The target is a PTS EIIB type-5 domain-containing protein from Bacillota.

Target sequence: MDQPIVCISPGPRGWGIPLEVSISDKRRKIVCIAGGGIHPVAKRIAELSGGEAVDGFTTIVPDAETACVVVNCGGTLRLGLFPKKGLKTVNINPVSPSGPFAAFIKPGIYVSAVGLAQIQVKKEESP

Starting minibinder sequence: QRRVIRMNSRDMDRPYDRALRIIVRSKRKGLSRKKIRRKLERSARRFYRRMLRKGVSPYAANFLELMKKQVEEILDFYEEDEDVIDKAQ

Predicted complex (target, then binder):
């Protein structure tokens, strides 16, 4: 197993359980739509996973190529849009599930209050 | 504007908050999907033009196309799971 699994935990006052992100030949993009360019969290996930960080405001990445999405969202319609599509979503903001798509934000697909300290490579001990 | 201004996260939240209000009001009025789509696209175009006037050009380069894509996704989701979404409001 050569592909690392990146574990992304919720930060202080954050919501969710740790997400596991890994890439494949077709699903390699860490799409950042947090504003201000590519956020350090997205860069770190890409660095550890071997994926490619992309500024989603300047490049439209097909969902099929997206390994996860990094947002800095305060609970608007967008918060649940990506989980509804089955895309793992990392929020810099500590916001809990909210908005009209909140019912689709399940543990295991969304994690919030993520900073650099919350991102690490998963240990390879498996059953 | 001589300097390009980057979009922040709050700038991106605003068009989606407006989109939600348009959907809620339009569904109360019984408007067709076609009419709701037209209203949402018009709203996105106005927001895009406002961002251009503020010099948010690099982050807005694909914004209109992104908004069009997401408008269709939002409308699909509302039609597919209307009961679930309405309960969440």
């Amino acid at each position: 197993m050569d592909q690392p699994i990146v574990c992304i935990s919720p930060g202080p006052r954050g919501w969710g359980i740790p997400l596991e992100v890994s890439i494949s030949d077709k699903r390699r993009k860490i799409v950042c739509i947090a504003g201000g360019g590519i956020h350090p969290v997205a860069k770190r996930i890409a660095e550890l996973s071997g994926g490619e960080a992309v500024d989603g405001f300047t490049t439209i990445v097909p969902d099929a190529e997206t390994a996860c999405v990094v947002v800095n969202c305060g609970g608007t319609l967008r918060l649940g849009l990506f989980p509804k599509k089955g895309l793992k979503t990392v929020n810099i903001n500590p916001v809990s599930p909210s908005g009209p798509f909140a019912a689709f934000i399940k543990p295991g697909i969304y994690v919030s209050a993520v900073g650099l300290a919350q991102i690490q490579v998963k240990k390879e001990e498996s059953p | 504007q001589r300097r390009v201004i980057r979009m922040n996260s709050r700038d991106m939240d605003r068009p989606y908050d407006r989109a939600l209000r348009i959907i809620v009001r339009s569904k109360r009025k019984g408007l067709s999907r076609k009419k709701i789509r037209r209203k949402l696209e018009r709203s996105a175009r106005r927001f895009y033009r406002r961002m251009l006037r503020k010099g948010v050009s690099p982050y807005a380069a694909n914004f209109l196309e992104l908004m069009k894509k997401q408008v269709e996704e939002i409308l699909d989701f509302y039609e597919e799971d209307e009961d679930v979404i309405d309960k969440a409001q």

All structures and binding effects here are computed, and would need experiments to confirm them.

## Mutant 1: D13T, Y59F

In the binder's first helix, Asp13 hydrogen-bonds to the target's Thr76 and Gly74 backbone. In its third helix, Tyr59 lies against target Phe57. Do D13T and Y59F improve predicted binding?

Result: No, the prediction is a regression, and the starting sequence remains the working design. No reliable pose emerges to show new contacts. Threonine may be a poor substitute for the hydrogen-bonding carboxylate, though the lost tyrosine hydroxyl could also matter.

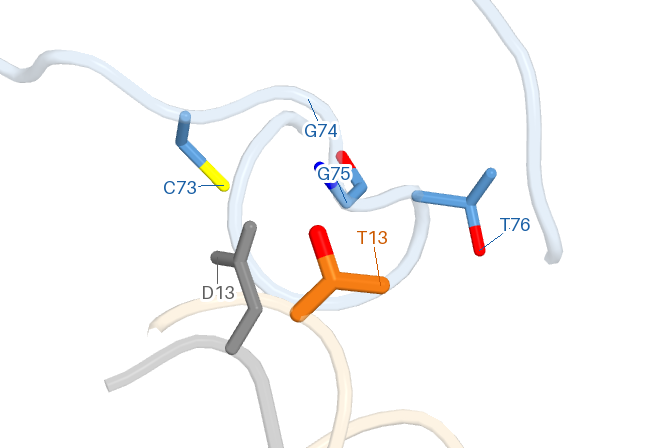
D13T beside target Gly74 and Thr76, with the old side chain gray, the new one orange and target residues blue. These views use one predicted model apiece and draw its polar contacts as dashes; the text counts only contacts that most of the models share.

## Mutant 2: M12Y, P58D, D81W, A88L

Binder Met12 rests on target Phe57 and Arg78, while Asp81 pairs with target Lys84 and touches Phe104. Binder Pro58 and Ala88 only graze the target. What do you predict for target engagement after these edits?

Result: Probably weaker engagement. The mutant cannot be placed with confidence. Bulkier side chains at 12, 81 and 88 might crowd the interface, but no edit can be singled out.

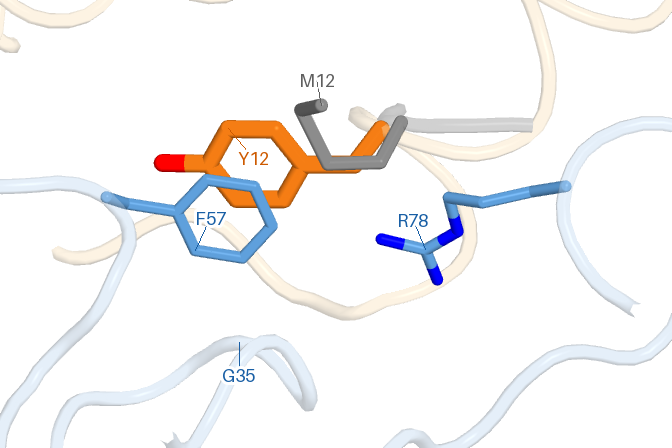
M12Y near target Gly35, Phe57 and Arg78.

## Mutant 3: L20D

Leu20, in the binder's first helix, sits against Pro100 in a target loop. Is L20D tolerated without loss of predicted affinity?

Result: Yes, computed affinity is about unchanged, and the working design stays. Asp20 only brushes the proline, and binder Asp81 loses target Lys84 and Phe104. Meanwhile binder Arg6 gains a salt bridge to target Asp55, and binder Tyr78 reaches Pro100. These shifts may cancel, or the leucine may have contributed little.

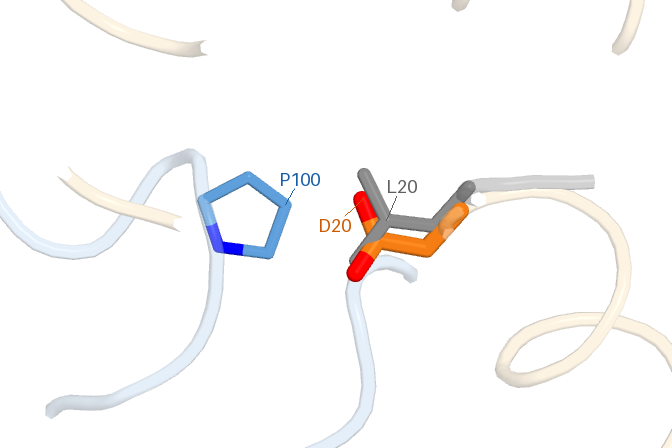
L20D next to target Pro100.

## Mutant 4: N8S, D13R, P58R, A61L

Binder Asp13 hydrogen-bonds to target Gly74 and Thr76. Binder Asn8 and Pro58 skim target Gly35 and Phe57 respectively, and Ala61 has no lasting contact. By your best estimate, do these edits strengthen, weaken or preserve binding?

Result: They weaken it greatly, by this estimate, and the pose is uncertain. D13R is a plausible cause, since it swaps a short hydrogen-bond acceptor for a long, positive donor, but it is not tested alone.

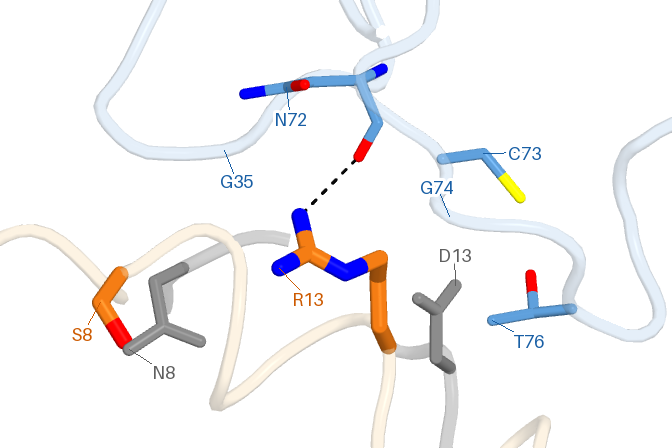
D13R and N8S with target Gly35, Asn72, Gly74 and Thr76.

## Mutant 5: P58H, E73N, Y78V, I85Q

Along the binder's third helix, Pro58 grazes target Phe57 and Glu73 forms a salt bridge with target Lys85. Binder Tyr78 and Ile85 meet target Phe101, with Ile85 also on Pro100. Would this mutant be expected to bind less well than the working design?

Result: Yes, far less well in the prediction, with no dependable pose. Giving up a charge pair and nonpolar cover for the target's Pro100–Phe101 loop together may be too costly.

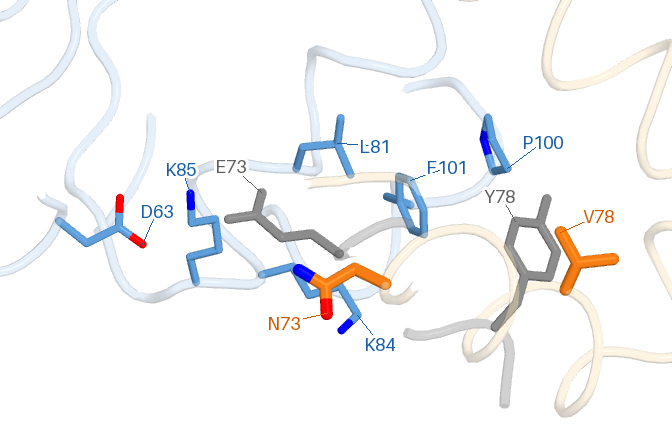
E73N and Y78V among target Lys85, Pro100 and Phe101.

## Mutant 6: N8W, E65I, F77Y, Y78S

Binder Phe77 spans target Leu81, Lys84, Lys85 and Phe101, and binder Tyr78 also touches Phe101. Binder Asn8 and Glu65 make only glancing contacts. Do these edits represent an improvement in modelled binding?

Result: No, modelled binding declines, and the mutant's placement is unresolved. Serine cannot cover a phenylalanine ring as tyrosine does, which may contribute alongside the other edits.

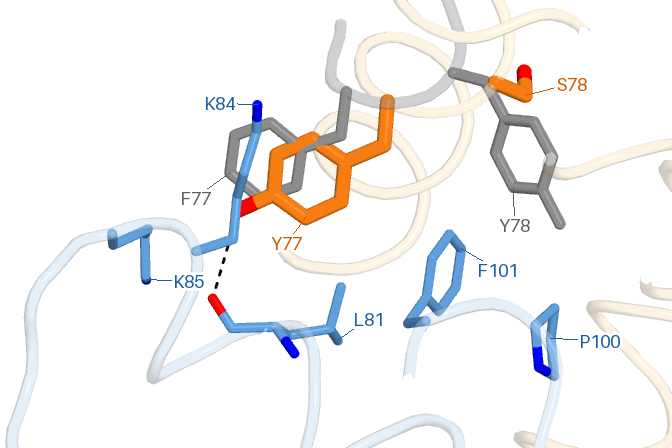
F77Y and Y78S near target Leu81, Lys84, Lys85 and Phe101.

## Mutant 7: M7W, S9D, N62Q, D81Y

Binder Met7, Ser9 and Asn62 hydrogen-bond to the target backbone at Gly36, Asn72 and Thr58 respectively, Met7 through its own backbone. Binder Asp81 meets target Lys84 and Phe104. Predict the consequence of these edits for engagement.

Result: Probably much weaker engagement, with no trustworthy pose. Hydrogen bonds need precise geometry, so changing donors or their reach could disrupt them. The added aromatic bulk is another possible cause.

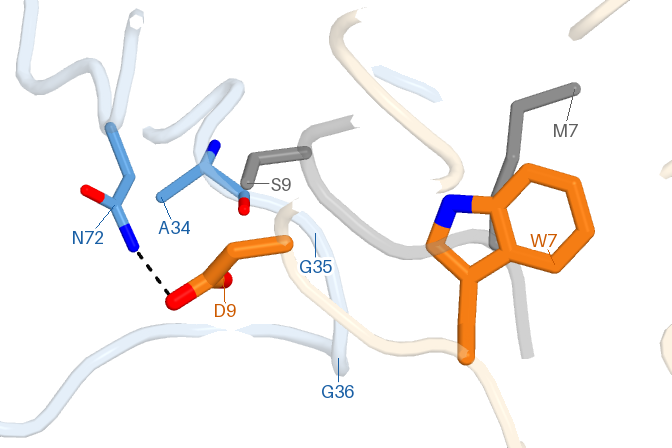
S9D and M7W beside target Gly35, Gly36 and Asn72.

## Mutant 8: D17H

Asp17, in the binder's first helix, lies against Thr76 in a target loop. Is D17H tolerated without loss of computed affinity?

Result: No, affinity is predicted to fall. This edit stands alone, so the loss belongs to it, although the pose is too uncertain to show why. The ring may be too bulky here, or the carboxylate may be needed.

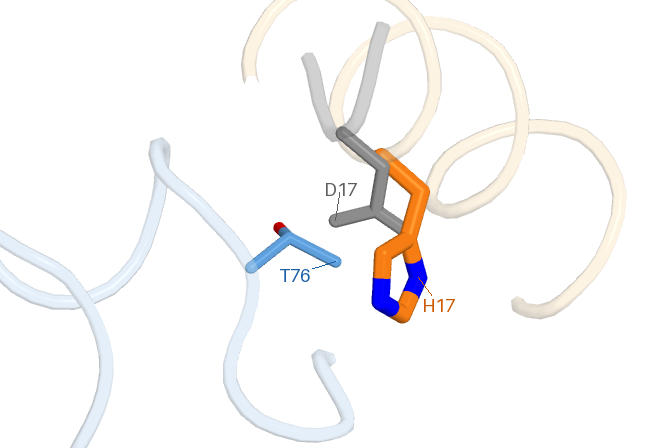
D17H next to target Thr76.

## Mutant 9: L20F, F77I

Binder Leu20 touches target Pro100, and binder Phe77 lies across target Leu81, Lys84, Lys85 and Phe101. Would you estimate that L20F and F77I strengthen, weaken or preserve binding?

Result: They strengthen it, by this estimate, and the mutant becomes the working design. Phe20 reaches target Leu77 as well as Pro100. Ile77 keeps target Lys84 and Phe101, leaves Leu81 and Lys85, and gains Phe104. A better nonpolar fit probably outweighs binder Asp81 losing its salt bridge and its close contact with Phe104, though credit cannot be divided between the edits.

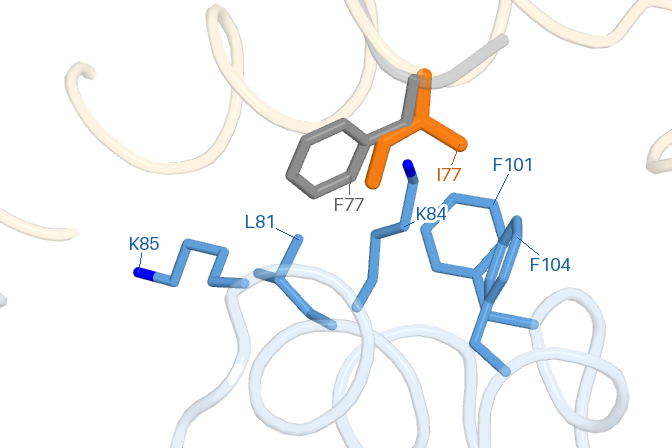
F77I with target Leu81, Lys84, Lys85, Phe101 and Phe104.

## Mutant 10: M12R, F20D, K69Y, A88L

Binder Met12 rests on target Phe57 and Arg78, Phe20 on target Leu77 and Pro100, and Ala88 on Pro100. Binder Lys69 pairs with target Asp63. Would these edits give poorer predicted binding than the working design?

Result: Yes, much poorer, and no pose is reliable. Arg12 would bring positive charge close to the target's Arg78, a possible source of repulsion. Aspartate at 20 was tolerated in mutant 3, so F20D alone may not explain so large a drop.

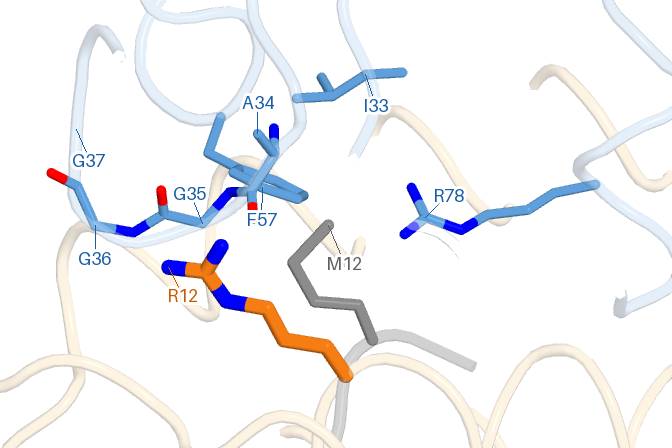
M12R, laid onto the earlier design's pose, near target Ile33, Phe57 and Arg78.

## Mutant 11: K69N, E80P

In the binder's third helix, Lys69 forms a salt bridge with target Asp63 while lying near the like-charged Lys85. Binder Glu80 pairs with target Lys84. Do K69N and E80P improve expected binding?

Result: No, the prediction is a large regression, without a settled pose. Both charge pairs are removed, and proline, which lacks a backbone NH, may also distort the helix that carries much of the interface.

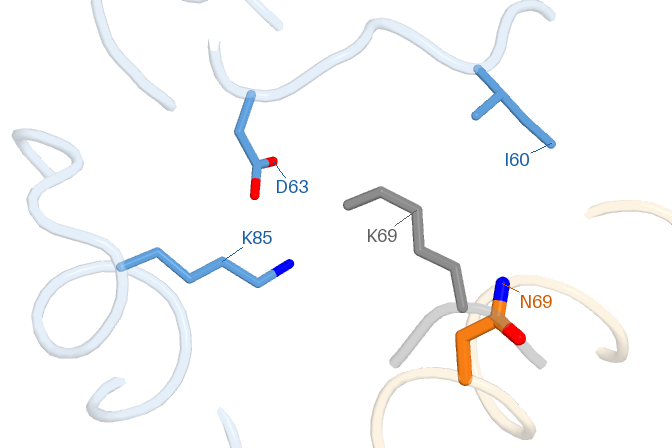
K69N with target Ile60, Asp63 and Lys85.

## Mutant 12: E73D, I77T

Binder Glu73 pairs with target Lys85 near the like-charged Asp63. Binder Ile77 touches target Lys84, Phe101 and Phe104. What do you predict these edits do to engagement?

Result: Probably little or nothing, and the working design is retained. Asp73 keeps the salt bridge and adds contact with target Leu81, while Thr77 keeps the isoleucine's partners. Preserving the charge at 73 and the branched shape at 77 seems to be enough.

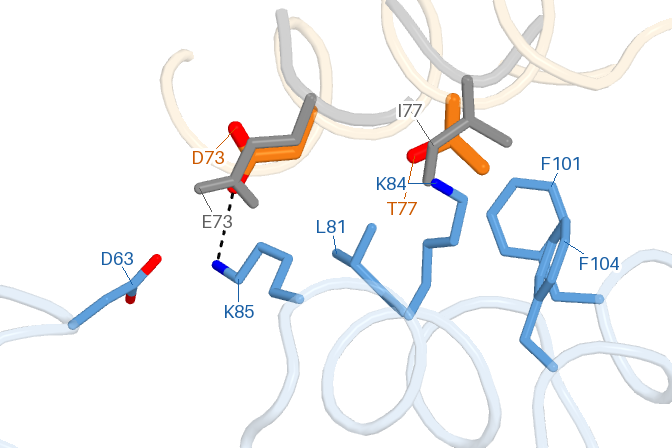
I77T and E73D among target Leu81, Lys84, Lys85, Phe101 and Phe104.

## Mutant 13: Y16V, Q70W, E73K, I77S

Binder Tyr16 lies on target Leu77 and Arg78, and Gln70 on target Leu81. Binder Glu73 pairs with target Lys85, and Ile77 meets target Lys84, Phe101 and Phe104. Are these edits tolerated without loss of modelled affinity?

Result: No, predicted affinity drops sharply, and the pose is in doubt. Lys73 would face another lysine, and the smaller residues at 16 and 77 would cover less surface. Any of these changes, or the bulky Trp70, could contribute.

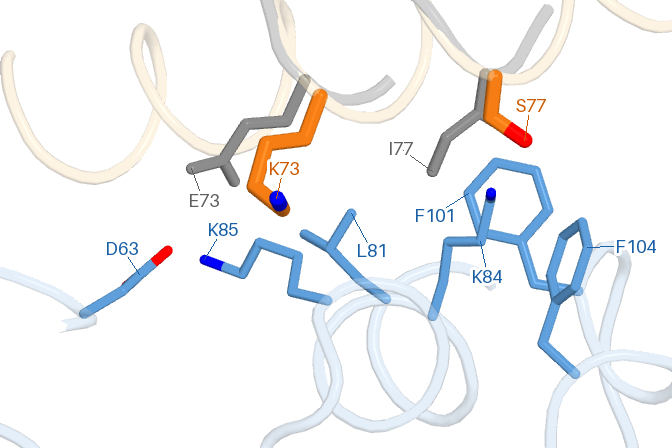
E73K and I77S, laid onto the earlier design's pose, near target Lys84, Lys85, Phe101 and Phe104.

## Mutant 14: D13K, V84A

In the working design, binder Asp13 touches target Cys73 and Thr76, hydrogen-bonds to the Gly74 backbone and pairs with Arg78. Binder Val84 meets target Phe101 and Phe104. What is your best estimate: stronger, weaker or preserved binding?

Result: Weaker, by this estimate. Lys13 keeps only target Thr76, Ala84 has no persistent contact, and binder Tyr16 loses target Leu77. The missing polar anchor and reduced nonpolar cover are both likely costs.

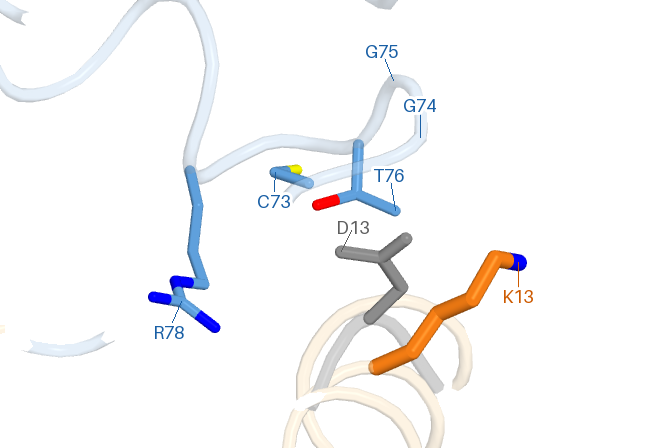
D13K beside target Cys73, Gly74, Thr76 and Arg78.

## Mutant 15: I74W

Ile74, in the binder's third helix, nestles against target Leu77 and Phe101. Would the I74W mutant be expected to bind less well than the working design?

Result: Yes, it is predicted to bind less well. Trp74 touches target Leu81 in place of both former partners. Binder Tyr16 also loses target Leu77, and binder Glu80 its salt bridge to target Lys84. The indole seems too large for the isoleucine's niche.

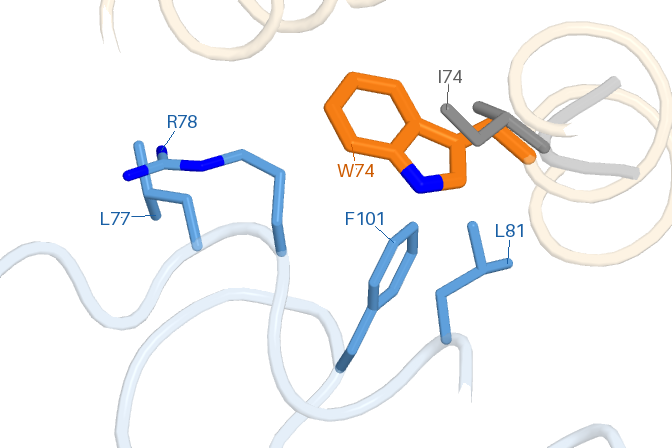
I74W among target Leu77, Arg78, Leu81 and Phe101.

## Mutant 16: R6S, E73R

Arg6, in a binder loop, lies along target Gly36 and Gly37, while binder Glu73 pairs with target Lys85. Do R6S and E73R represent an improvement in computed binding?

Result: No, a large regression is predicted, with no credible pose. Arginine at 73 would turn attraction to Lys85 into repulsion. That fits the other mutants lacking an acid there, although R6S may share the blame.

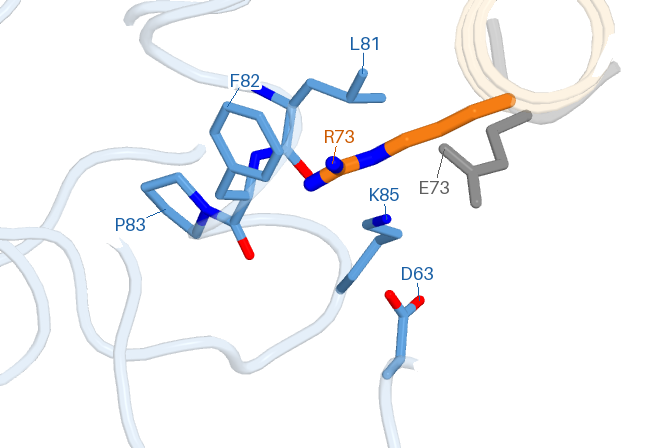
E73R, laid onto the earlier design's pose, near target Asp63, Leu81 and Lys85.

## Mutant 17: D81N

Asp81, late in the binder's third helix, now only brushes target Phe104 and no longer pairs with Lys84. Predict the consequence of D81N for engagement.

Result: Probably stronger engagement, and this becomes the working design. Asn81 settles against Phe104, binder Asp17 gains a hydrogen bond to the target's Leu77 backbone, and binder Ile74 reaches target Leu81. A neutral amide probably suits the aromatic neighbor better than an unpaired charge. The gain comes despite binder Lys69 and Glu80 losing their salt bridges, suggesting that those are dispensable.

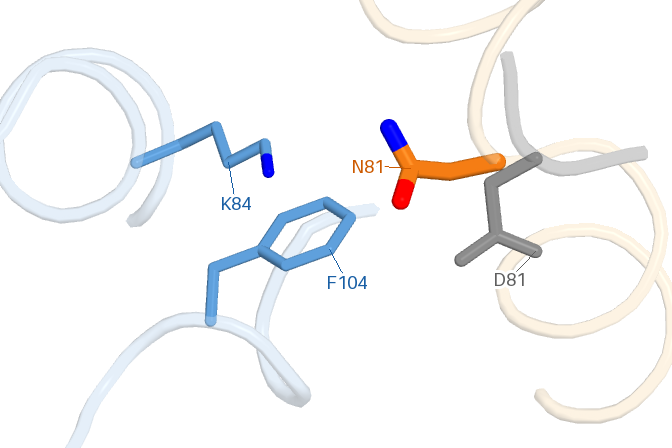
D81N beside target Lys84 and Phe104.

## Mutant 18: D13S, Q89F

Binder Asp13 hydrogen-bonds to target Thr76 and pairs with Arg78. Gln89, at the binder's end, skims target Pro100. Are D13S and Q89F tolerated without loss of predicted affinity?

Result: No, computed affinity falls steeply, and the mutant has no clear placement. Serine cannot form the salt bridge, making D13S the likelier cause. Every replacement of Asp13 has accompanied a predicted loss, though always alongside other edits.

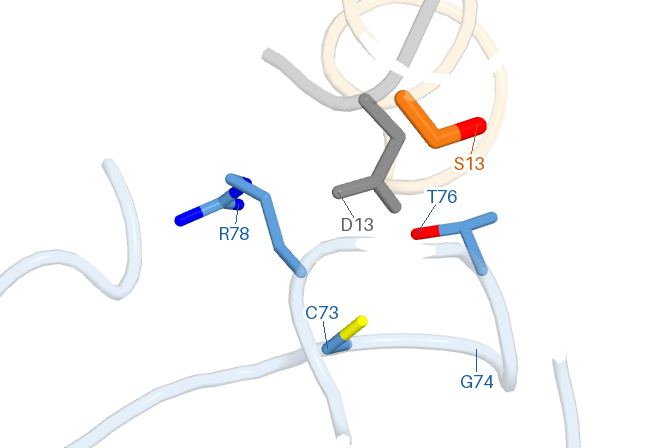
D13S, laid onto the earlier design's pose, with target Gly74, Thr76 and Arg78.

## Mutant 19: N8T, M67L, Q70H, E73D

Binder Asn8 and Met67 have no stable target contact. Binder Gln70 touches target Leu81, and Glu73 pairs with target Lys85 near Asp63. Do you estimate that these edits strengthen, weaken or preserve binding?

Result: They strengthen it, by this estimate, and all are carried forward. His70 reaches target Phe82 as well as Leu81, and Asp73 keeps its salt bridge while escaping target Asp63. Thr8 only grazes target Asn72, and Leu67 still makes no lasting contact. Binder Met7 gains contact with target Phe57 and a backbone hydrogen bond to Gly35, while binder Asn62 loses its bond to target Thr58. Broader packing and less repulsion may explain the gain, but no edit is isolated.

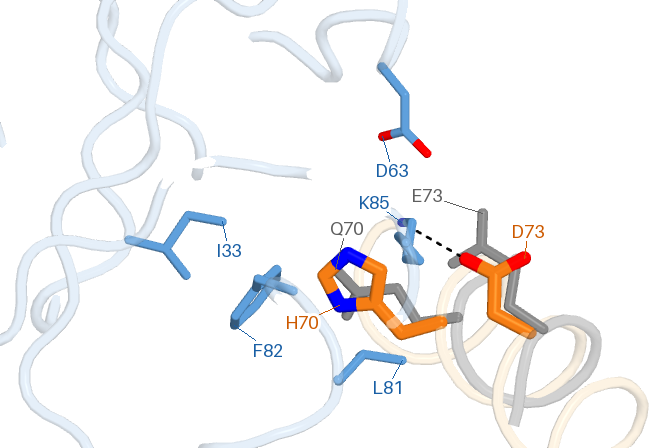
E73D and Q70H near target Asp63, Leu81, Phe82 and Lys85.

## What the predictions favor

Mutant 19 is the best design overall, carrying N8T, L20F, M67L, Q70H, E73D, F77I and D81N. It is predicted to bind far better than the start, with a confidently modelled interface.

Final sequence: QRRVIRMTSRDMDRPYDRAFRIIVRSKRKGLSRKKIRRKLERSARRFYRRMLRKGVSPYAANFLELLKKHVEDILDIYEENEDVIDKAQ

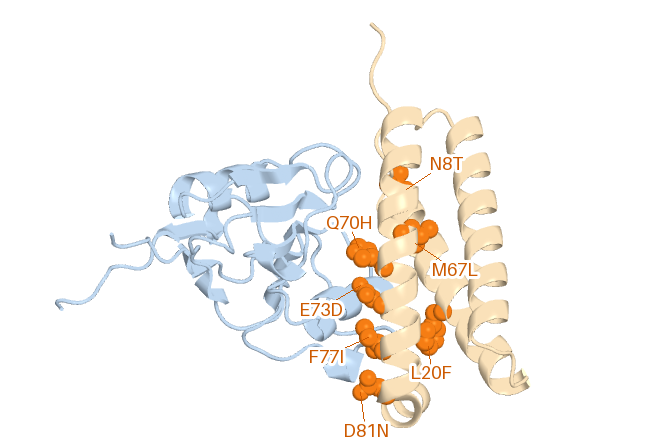
The final complex, with the target pale blue, the binder pale orange and side chains that differ from the start shown as orange spheres.

The predictions favor aspartate at binder positions 13 and 17, gripping the target from Gly74 to Arg78, and an acid at 73 facing target Lys85. Binder Met7 and Ser9 add hydrogen bonds to the backbone of the target's loops.

Around these anchors, they favor well-fitted nonpolar contacts. Binder Met12, Tyr59 and Phe63 surround target Phe57, and binder Tyr16, Phe20 and Ile74 cover target Leu77. Binder Ile77 and Ile85 meet target Phe101 and Phe104, with a neutral amide preferred at 81 beside Phe104. Binder His70 fits against target Leu81 and Phe82. Positions 20 and 77 allow some latitude, since aspartate and threonine, respectively, were tolerated there.

The clearest things to avoid are histidine at binder position 17 and tryptophan at 74, each unfavorable alone. Combined edits also argue against positive charge at 12, 13 or 73, large aromatics at 81, smaller side chains facing target Phe101, and proline in the middle of the third helix.